Student: The target is a DUF2294 domain-containing protein from Cyanophyceae, with this sequence: MTEESPTRGQAERMLAQRIQALYKEQLGQRPERITCQFFDEKLAIVLEKIVTPVEQLLLETDRQALAQQLRLEIDEAIQHQLVALIQEIAGVSVKSALIKTELTHDYSGLIVLLSNVPYVRDPLTIPKVKKEKVSDRDNDE

The starting binder is this nanobody: QLQLVESGGGLVQAGGSMRLSCAASRNDGILFWGWHRQAPGKQRELVAKIVYGLTTYADSVKGRFTISRDNTKNTVYLQMNSLKVEDTAVYYCAALTEADGRTYWGQGTQVTVSS

Predicted complex (target, then binder):
């Protein structure tokens, strides 16, 4: 038997951890929370608390247009790296990715169309023959 | 007024390497840097840009050129390796500043790649 692919939940957590590291490395700070969810041949990602100190200063000094311009450059550049990371974790190609950041409410969202269903296991199709001593909560989340 | 001064251009043989530098006259809170070029008979095109640690490159230079910055020197660099004749152009640095939200351009430096 070959090694099995990750569960959907494992892949989602792996992706969130890798995205945290990417933002820390590239922007100097991590989002406070990243939620990733695969469904069908799609992926949704929400990143909370992503506004940088420079962007915050621009917003506070009434220079919203400049803050938006800076965010567009950040999002354009990081989208390429996010797509590469998503393909690595999902085991399939990305057909299209949309990213939008809302500076006032301090979050970014991605909607990703995949070329196929991600290469992950669905834990609900795996028979449970063992007693419930094994915690499967990570697989149910 | 912010001034950008490029240096490092010149003549180089194909296959060679060259490093361009661009220094800003003041630390006006540069939000991001870019390198652009204009070849004879062509329009100015983006070569590379850097915002924070994020870099973006034109397809024609990926794998050969590297943009980097040194915030302590208020300077951006363009390392150009494996140069081709078609890289011959005037190279301009650009910076978007926090202070006034404007894009400033350097005077340009000529890079000539000979076969």
């Amino acid at each position: 038997m070959t090694e099995e692919s990750p569960t959907r939940g494992q892949a989602e957590r792996m992706l969130a951890q890798r995205i945290q590291a990417l933002y820390k490395e590239q922007l100097g700070q991590r989002p406070e929370r990243i939620t990733c969810q695969f469904f069908d041949e799609k992926l949704a990602i929400v990143l909370e608390k992503i506004v940088t100190p420079v962007e915050q200063l621009l917003l506070e000094t009434d220079r919203q247009a400049l803050a938006q311009q800076l965010r567009l450059e950040i999002d354009e550049a990081i989208q390429h790296q996010l797509v590469a990371l998503i393909q690595e974790i999902a085991g399939v190609s990305v057909k299209s990715a949309l990213i939008k950041t809302e500076l006032t409410h301090d979050y970014s969202g991605l909607i990703v169309l995949l070329s196929n269903v991600p290469y992950v296991r669905d834990p609900l199709t795996i028979p449970k023959v063992k007693k419930e001593k094994v915690s499967d909560r990570d697989n149910d989340e | 007024q912010l001034q950008l001064v490029e240096s490092g251009g010149g003549l180089v043989q194909a296959g060679g390497s060259m490093r361009l530098s661009c220094a800003a006259s003041r630390n006006d809170g540069i939000l991001f840097w870019g390198w652009h070029r204009q070849a004879p008979g062509k329009q100015r095109e983006l070569v590379a840009k850097i915002v924070y640690g994020l870099t973006t490159y034109a397809d024609s230079v990926k794998g050969r050129f590297t943009i980097s910055r040194d915030n302590t020197k208020n300077t951006v660099y363009l390392q150009m390796n494996s140069l081709k004749v078609e890289d011959t152009a005037v190279y301009y640095c650009a910076a978007l500043t926090e202070a006034d939200g404007r894009t400033y351009w350097g005077q340009g430096t000529q890079v000539t790649v000979s076969s």

Where do they meet?

Tutor: At a mostly helical site. The target offers hydrophobic residues, including L27, V54, L57, L58, L66, L70, I74 and I78, alongside polar Q26 and charged R63, E73 and E76. All three of the binder's CDR loops take part. Numbering runs sequentially along each chain, without an antibody scheme. Every structure and outcome here is computed, and none comes from an assay.

Student: What does Y to H at position 52 of the binder do?

Tutor: Y52, in CDR2, rests against the target's L27, T52 and I74 and hydrogen-bonds to that threonine. The mutation is predicted to be harmful, so the starting design remains the running best. The variant cannot be placed reliably on the target, but a smaller, more polar ring may suit this largely hydrophobic patch poorly.

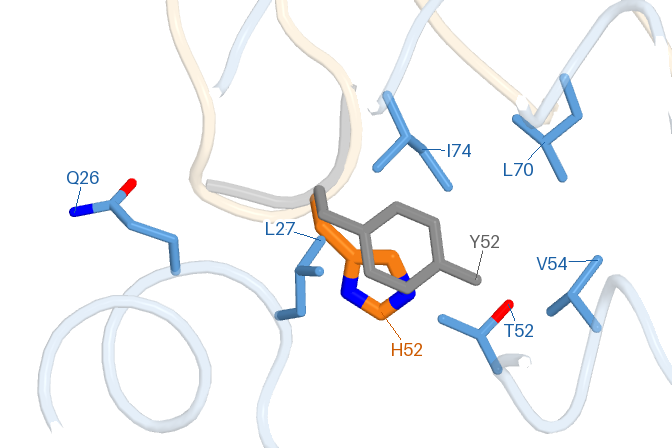
Y to H at position 52, with the old side chain gray, the new one orange, and target residues including L27, T52 and I74 blue. In every panel, a dashed line is a polar contact in that particular model; only those that persist from model to model count as bonds in the text.

Student: And G to K at position 53?

Tutor: G53, also in CDR2, shares a backbone-to-backbone hydrogen bond with the target's Q26. This is a predicted gain, and K53 joins the running best. Lysine keeps that bond and also lies against Q26. The added contact probably explains the gain, which comes even though the binder's E98 loses its salt bridge to the target's R63.

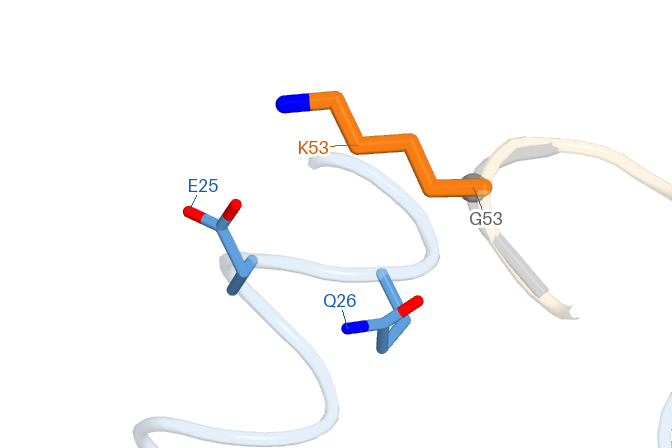
G to K at position 53, with target E25 and Q26.

Student: What about F to L at position 32 together with T to V at position 97?

Tutor: F32 in CDR1 contacts the target's E73, while T97 in CDR3 only grazes its L66. The pair is predicted to boost binding, and both mutations carry forward. L32 and V97 make much the same contacts as before, so the reason is unclear, and neither can take the credit alone.

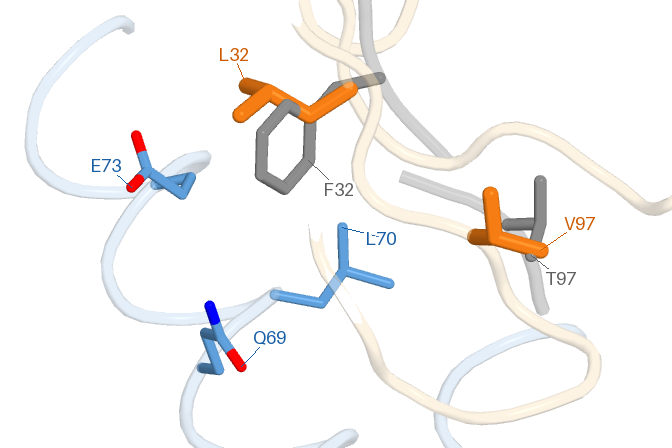
F to L at position 32 and T to V at position 97, with target Q69, L70 and E73.

Student: How does E to M at position 98 fare?

Tutor: E98, in CDR3, now holds the target's R63 only through a backbone hydrogen bond. By the model, the variant is more likely to bind, and it becomes the running best. M98 preserves the bond and reaches the target's V54, L57 and L58. Its long, flexible, nonpolar side chain seems to cover a patch that charged glutamate suits poorly.

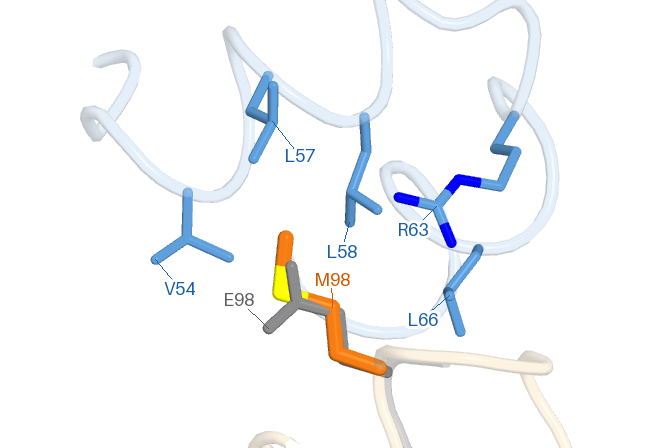
E to M at position 98, with target V54, L57, L58 and R63.

Student: What happens with L to N at position 54?

Tutor: The binder's L54, in CDR2, nestles among the target's Q26, I74, A77 and I78. The predicted loss is large, so leucine stays. N54 gains a backbone hydrogen bond to the target's Q26 and a hydrogen bond to its Q81, but loses I74. The new bonds apparently cannot repay the cost of putting a polar amide on a hydrophobic surface.

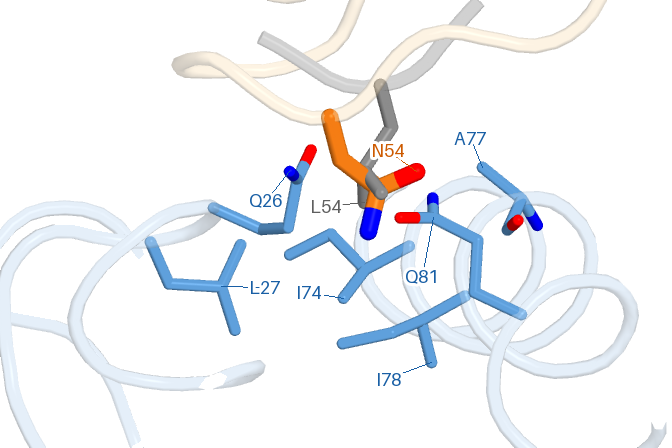
L to N at position 54, with target Q26, I74, A77, I78 and Q81.

Student: And Y to L at position 52 with K to N at position 53?

Tutor: Y52 contacts the target's L27, T52 and I74, and K53 engages its Q26. Together the mutations are predicted to diminish binding, and neither is kept. L52 loses both packing and hydrogen bonding with the target's T52, while N53 touches Q26 without the backbone bond. Either loss could matter, despite a new contact between the binder's L54 and the target's L27.

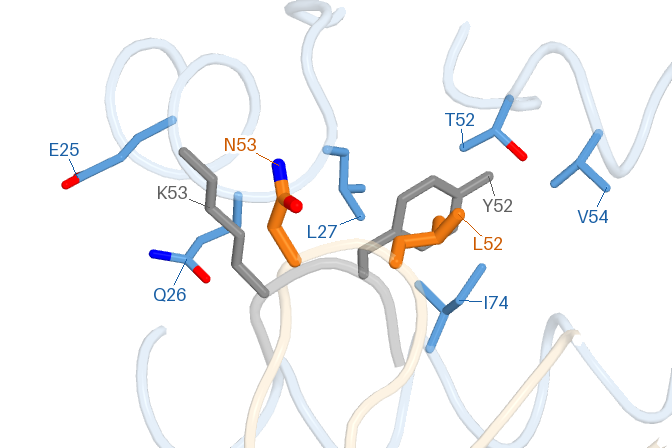
Y to L at position 52 and K to N at position 53, with target Q26, L27, T52 and I74.

Student: What about A to Q at position 99?

Tutor: A99, in CDR3, just brushes the target's R63. The mutation is predicted to be harmless but no improvement, so the running best keeps alanine. Q99 makes a backbone hydrogen bond to R63 and adds no packing, which suggests that its longer side chain has little to do here.

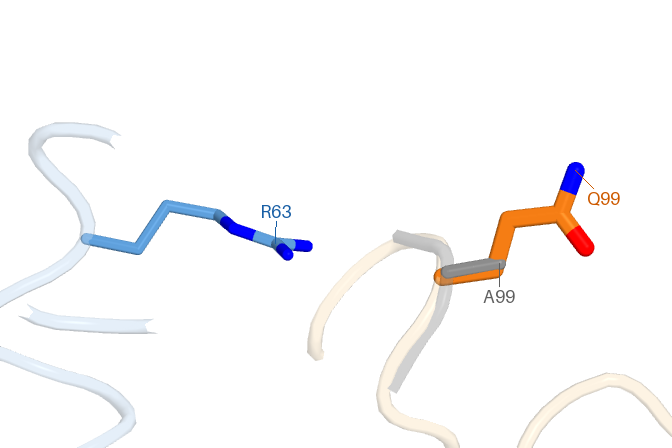
A to Q at position 99, with target R63.

Student: And M to V at position 98?

Tutor: M98 covers the target's V54, L57 and L58 and has the backbone bond to its R63. The model makes this variant far less likely to bind, so methionine remains. V98 retains the bond but loses all three hydrophobic contacts. Being nonpolar appears insufficient without the length to reach the patch.

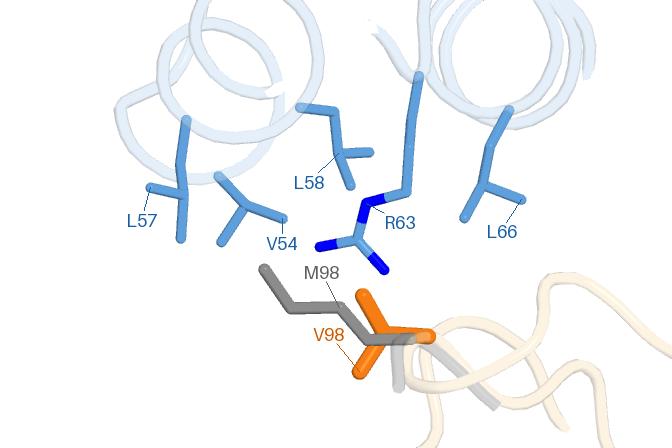
M to V at position 98, with target V54, L57, L58 and R63.

Student: What does L to H at position 96 do?

Tutor: L96, in CDR3, sits against the target's L66 and Q69. Histidine is predicted to be very harmful and is dropped. H96 keeps only the L66 contact, and the binder's K53 loses its backbone bond to the target's Q26. A flat, polar ring may fit badly enough to shift the binder more widely.

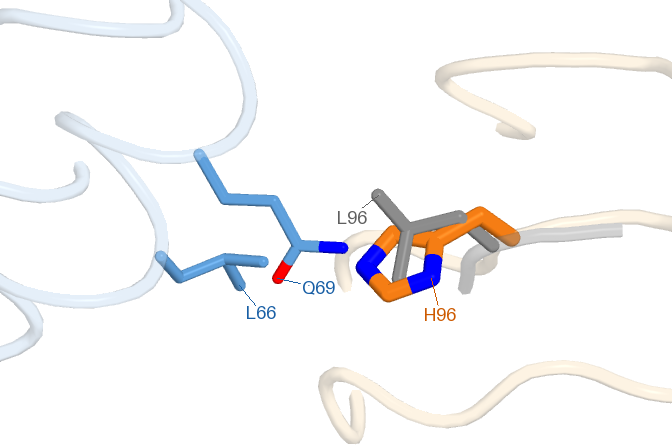
L to H at position 96, with target L66 and Q69.

Student: How about L to R at position 54?

Tutor: The binder's L54 lies against the target's Q26, I74, A77 and I78. Arginine is predicted to diminish binding sharply, leaving the running best unchanged. No dependable bound arrangement emerges, so the new contacts are unknown. Taken with asparagine, the result suggests that this hydrophobic spot disfavors polar and charged side chains.

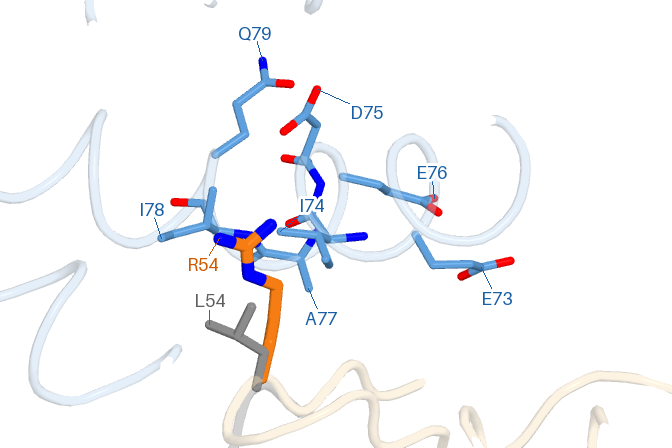
L to R at position 54, overlaid on the earlier design's pose, with target residues including I74, A77 and I78.

Student: And L to Y at position 96?

Tutor: L96 contacts the target's L66 and Q69. This brings a large predicted loss, and leucine is retained. Y96 keeps both contacts and hydrogen-bonds to Q69, while the binder's A99 gains a backbone bond to the target's R63. However, the binder's L31 loses the target's L66. The bulky ring may disturb neighboring packing that matters more than the added bonds.

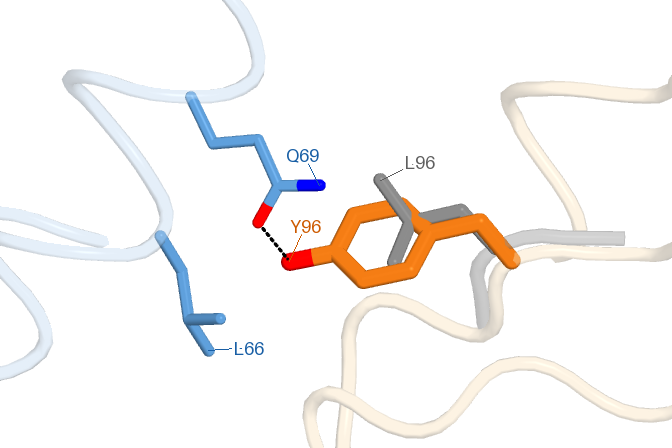
L to Y at position 96, with target L66 and Q69.

Student: What comes of L to I at position 31?

Tutor: L31, in CDR1, leans on the target's L66 and L70. The variant is much less likely to bind, by the model, and is set aside. I31 only skims L70, the binder's L96 loses the target's Q69, and its M98 loses the target's L58. Isoleucine matches leucine in size but branches nearer the backbone, so shape is the likely cause.

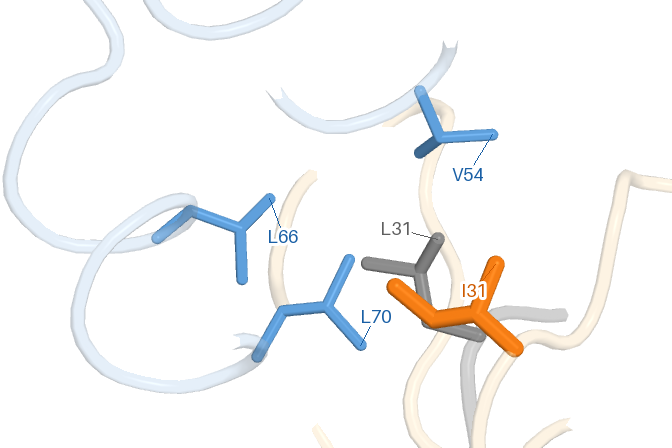
L to I at position 31, with target V54, L66 and L70.

Student: And G to Y at position 101?

Tutor: G101, in CDR3, has only a glancing contact with the target's L66. Tyrosine is predicted to be strongly harmful, so glycine stays. Y101 actually packs against L66, so the contacts do not explain the result. Perhaps the loop needs glycine's small size or backbone freedom.

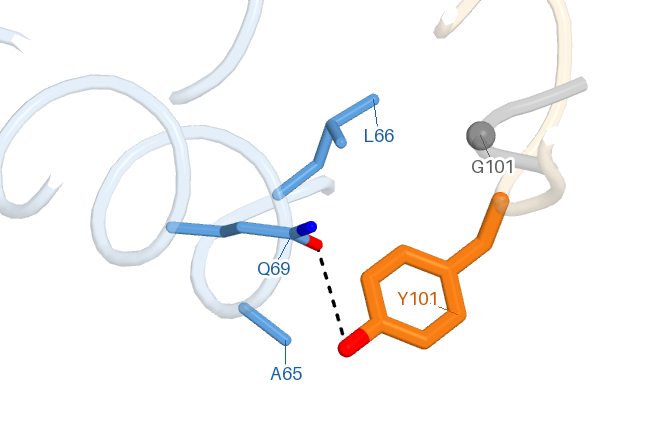
G to Y at position 101, with target A65, L66 and Q69.

Student: What about L to I at position 96 with G to S at position 101?

Tutor: L96 rests on the target's L66 and Q69, while G101 grazes L66. The predicted loss is large, and neither mutation carries forward. I96 hardly reaches either target residue, and S101 remains marginal. Looser packing at position 96 is a plausible cause, but losing glycine could also contribute, and this variant cannot separate the two.

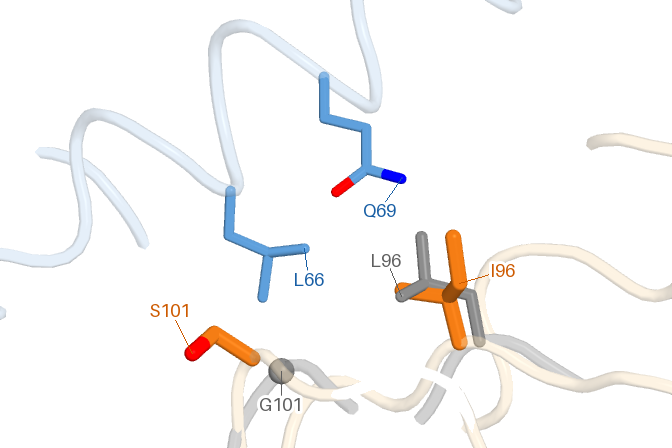
L to I at position 96 and G to S at position 101, with target L66 and Q69.

Student: And Y to F at position 52 with V to D at position 97?

Tutor: Y52 contacts the target's L27, T52 and I74, hydrogen-bonding to the threonine, whereas V97 has no consistent contact. The pair is predicted to be harmless, with no clear gain, so the running best stands. F52 keeps all three packing contacts without the hydrogen bond, and D97 stays unengaged. Alongside the histidine and leucine variants, this suggests that a large hydrophobic ring matters more than the hydroxyl, though paired mutations leave some doubt.

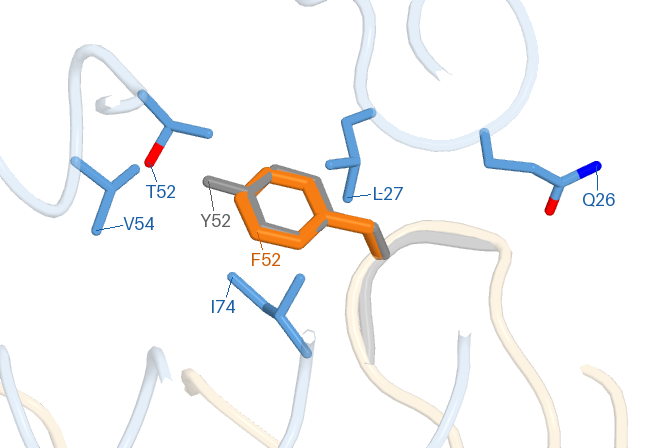
Y to F at position 52, with target L27, T52 and I74.

Student: What does K to G at position 49 do?

Tutor: K49, in CDR2, forms salt bridges with the target's E73 and E76. The mutation is predicted to diminish binding greatly, so lysine is kept. G49 makes no lasting contact, although the binder's T56 now touches the target's A77. Leaving two glutamates without their positive partner probably outweighs that addition.

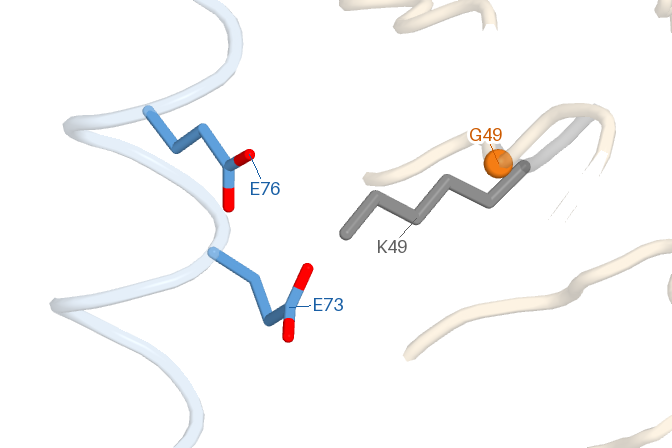
K to G at position 49, with target E73 and E76.

Student: Which design is best overall?

Tutor: The one combining F to L at position 32, G to K at position 53, T to V at position 97 and E to M at position 98. By the model, it is far more likely to bind than the start, and its interface is predicted with confidence. Its sequence is: QLQLVESGGGLVQAGGSMRLSCAASRNDGILLWGWHRQAPGKQRELVAKIVYKLTTYADSVKGRFTISRDNTKNTVYLQMNSLKVEDTAVYYCAALVMADGRTYWGQGTQVTVSS

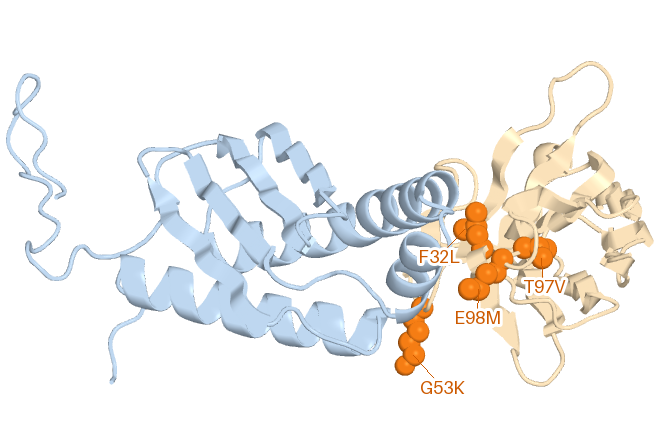
The whole final complex, with the target pale blue, the binder pale orange, and side chains that differ from the start as orange spheres.

Student: So what does this target want from a binder?

Tutor: The predictions favor closely fitted hydrophobic side chains, supported by one well-placed positive charge. In CDR2, that means K49 for the target's E73 and E76, tyrosine or probably phenylalanine at position 52, and leucine at position 54 against the target's I74, A77 and I78. K53 adds contact with the target's Q26. The binder's V51 and, in CDR1, L32 also sit in the interface, though no variant isolates their contributions.

Around the target's L66, they favor leucine at binder positions 31 and 96. Position 98 does best with a long nonpolar side chain, here methionine, that reaches the target's V54, L57 and L58. Glycine is the safest choice at binder position 101, while 97 and 99 appear more tolerant.

They argue against removing K49, putting polar or charged residues at binder position 54, shortening the side chain at 98, or altering the leucine shape at 31 and 96. In these predictions, extra hydrogen bonds do not make up for lost hydrophobic packing.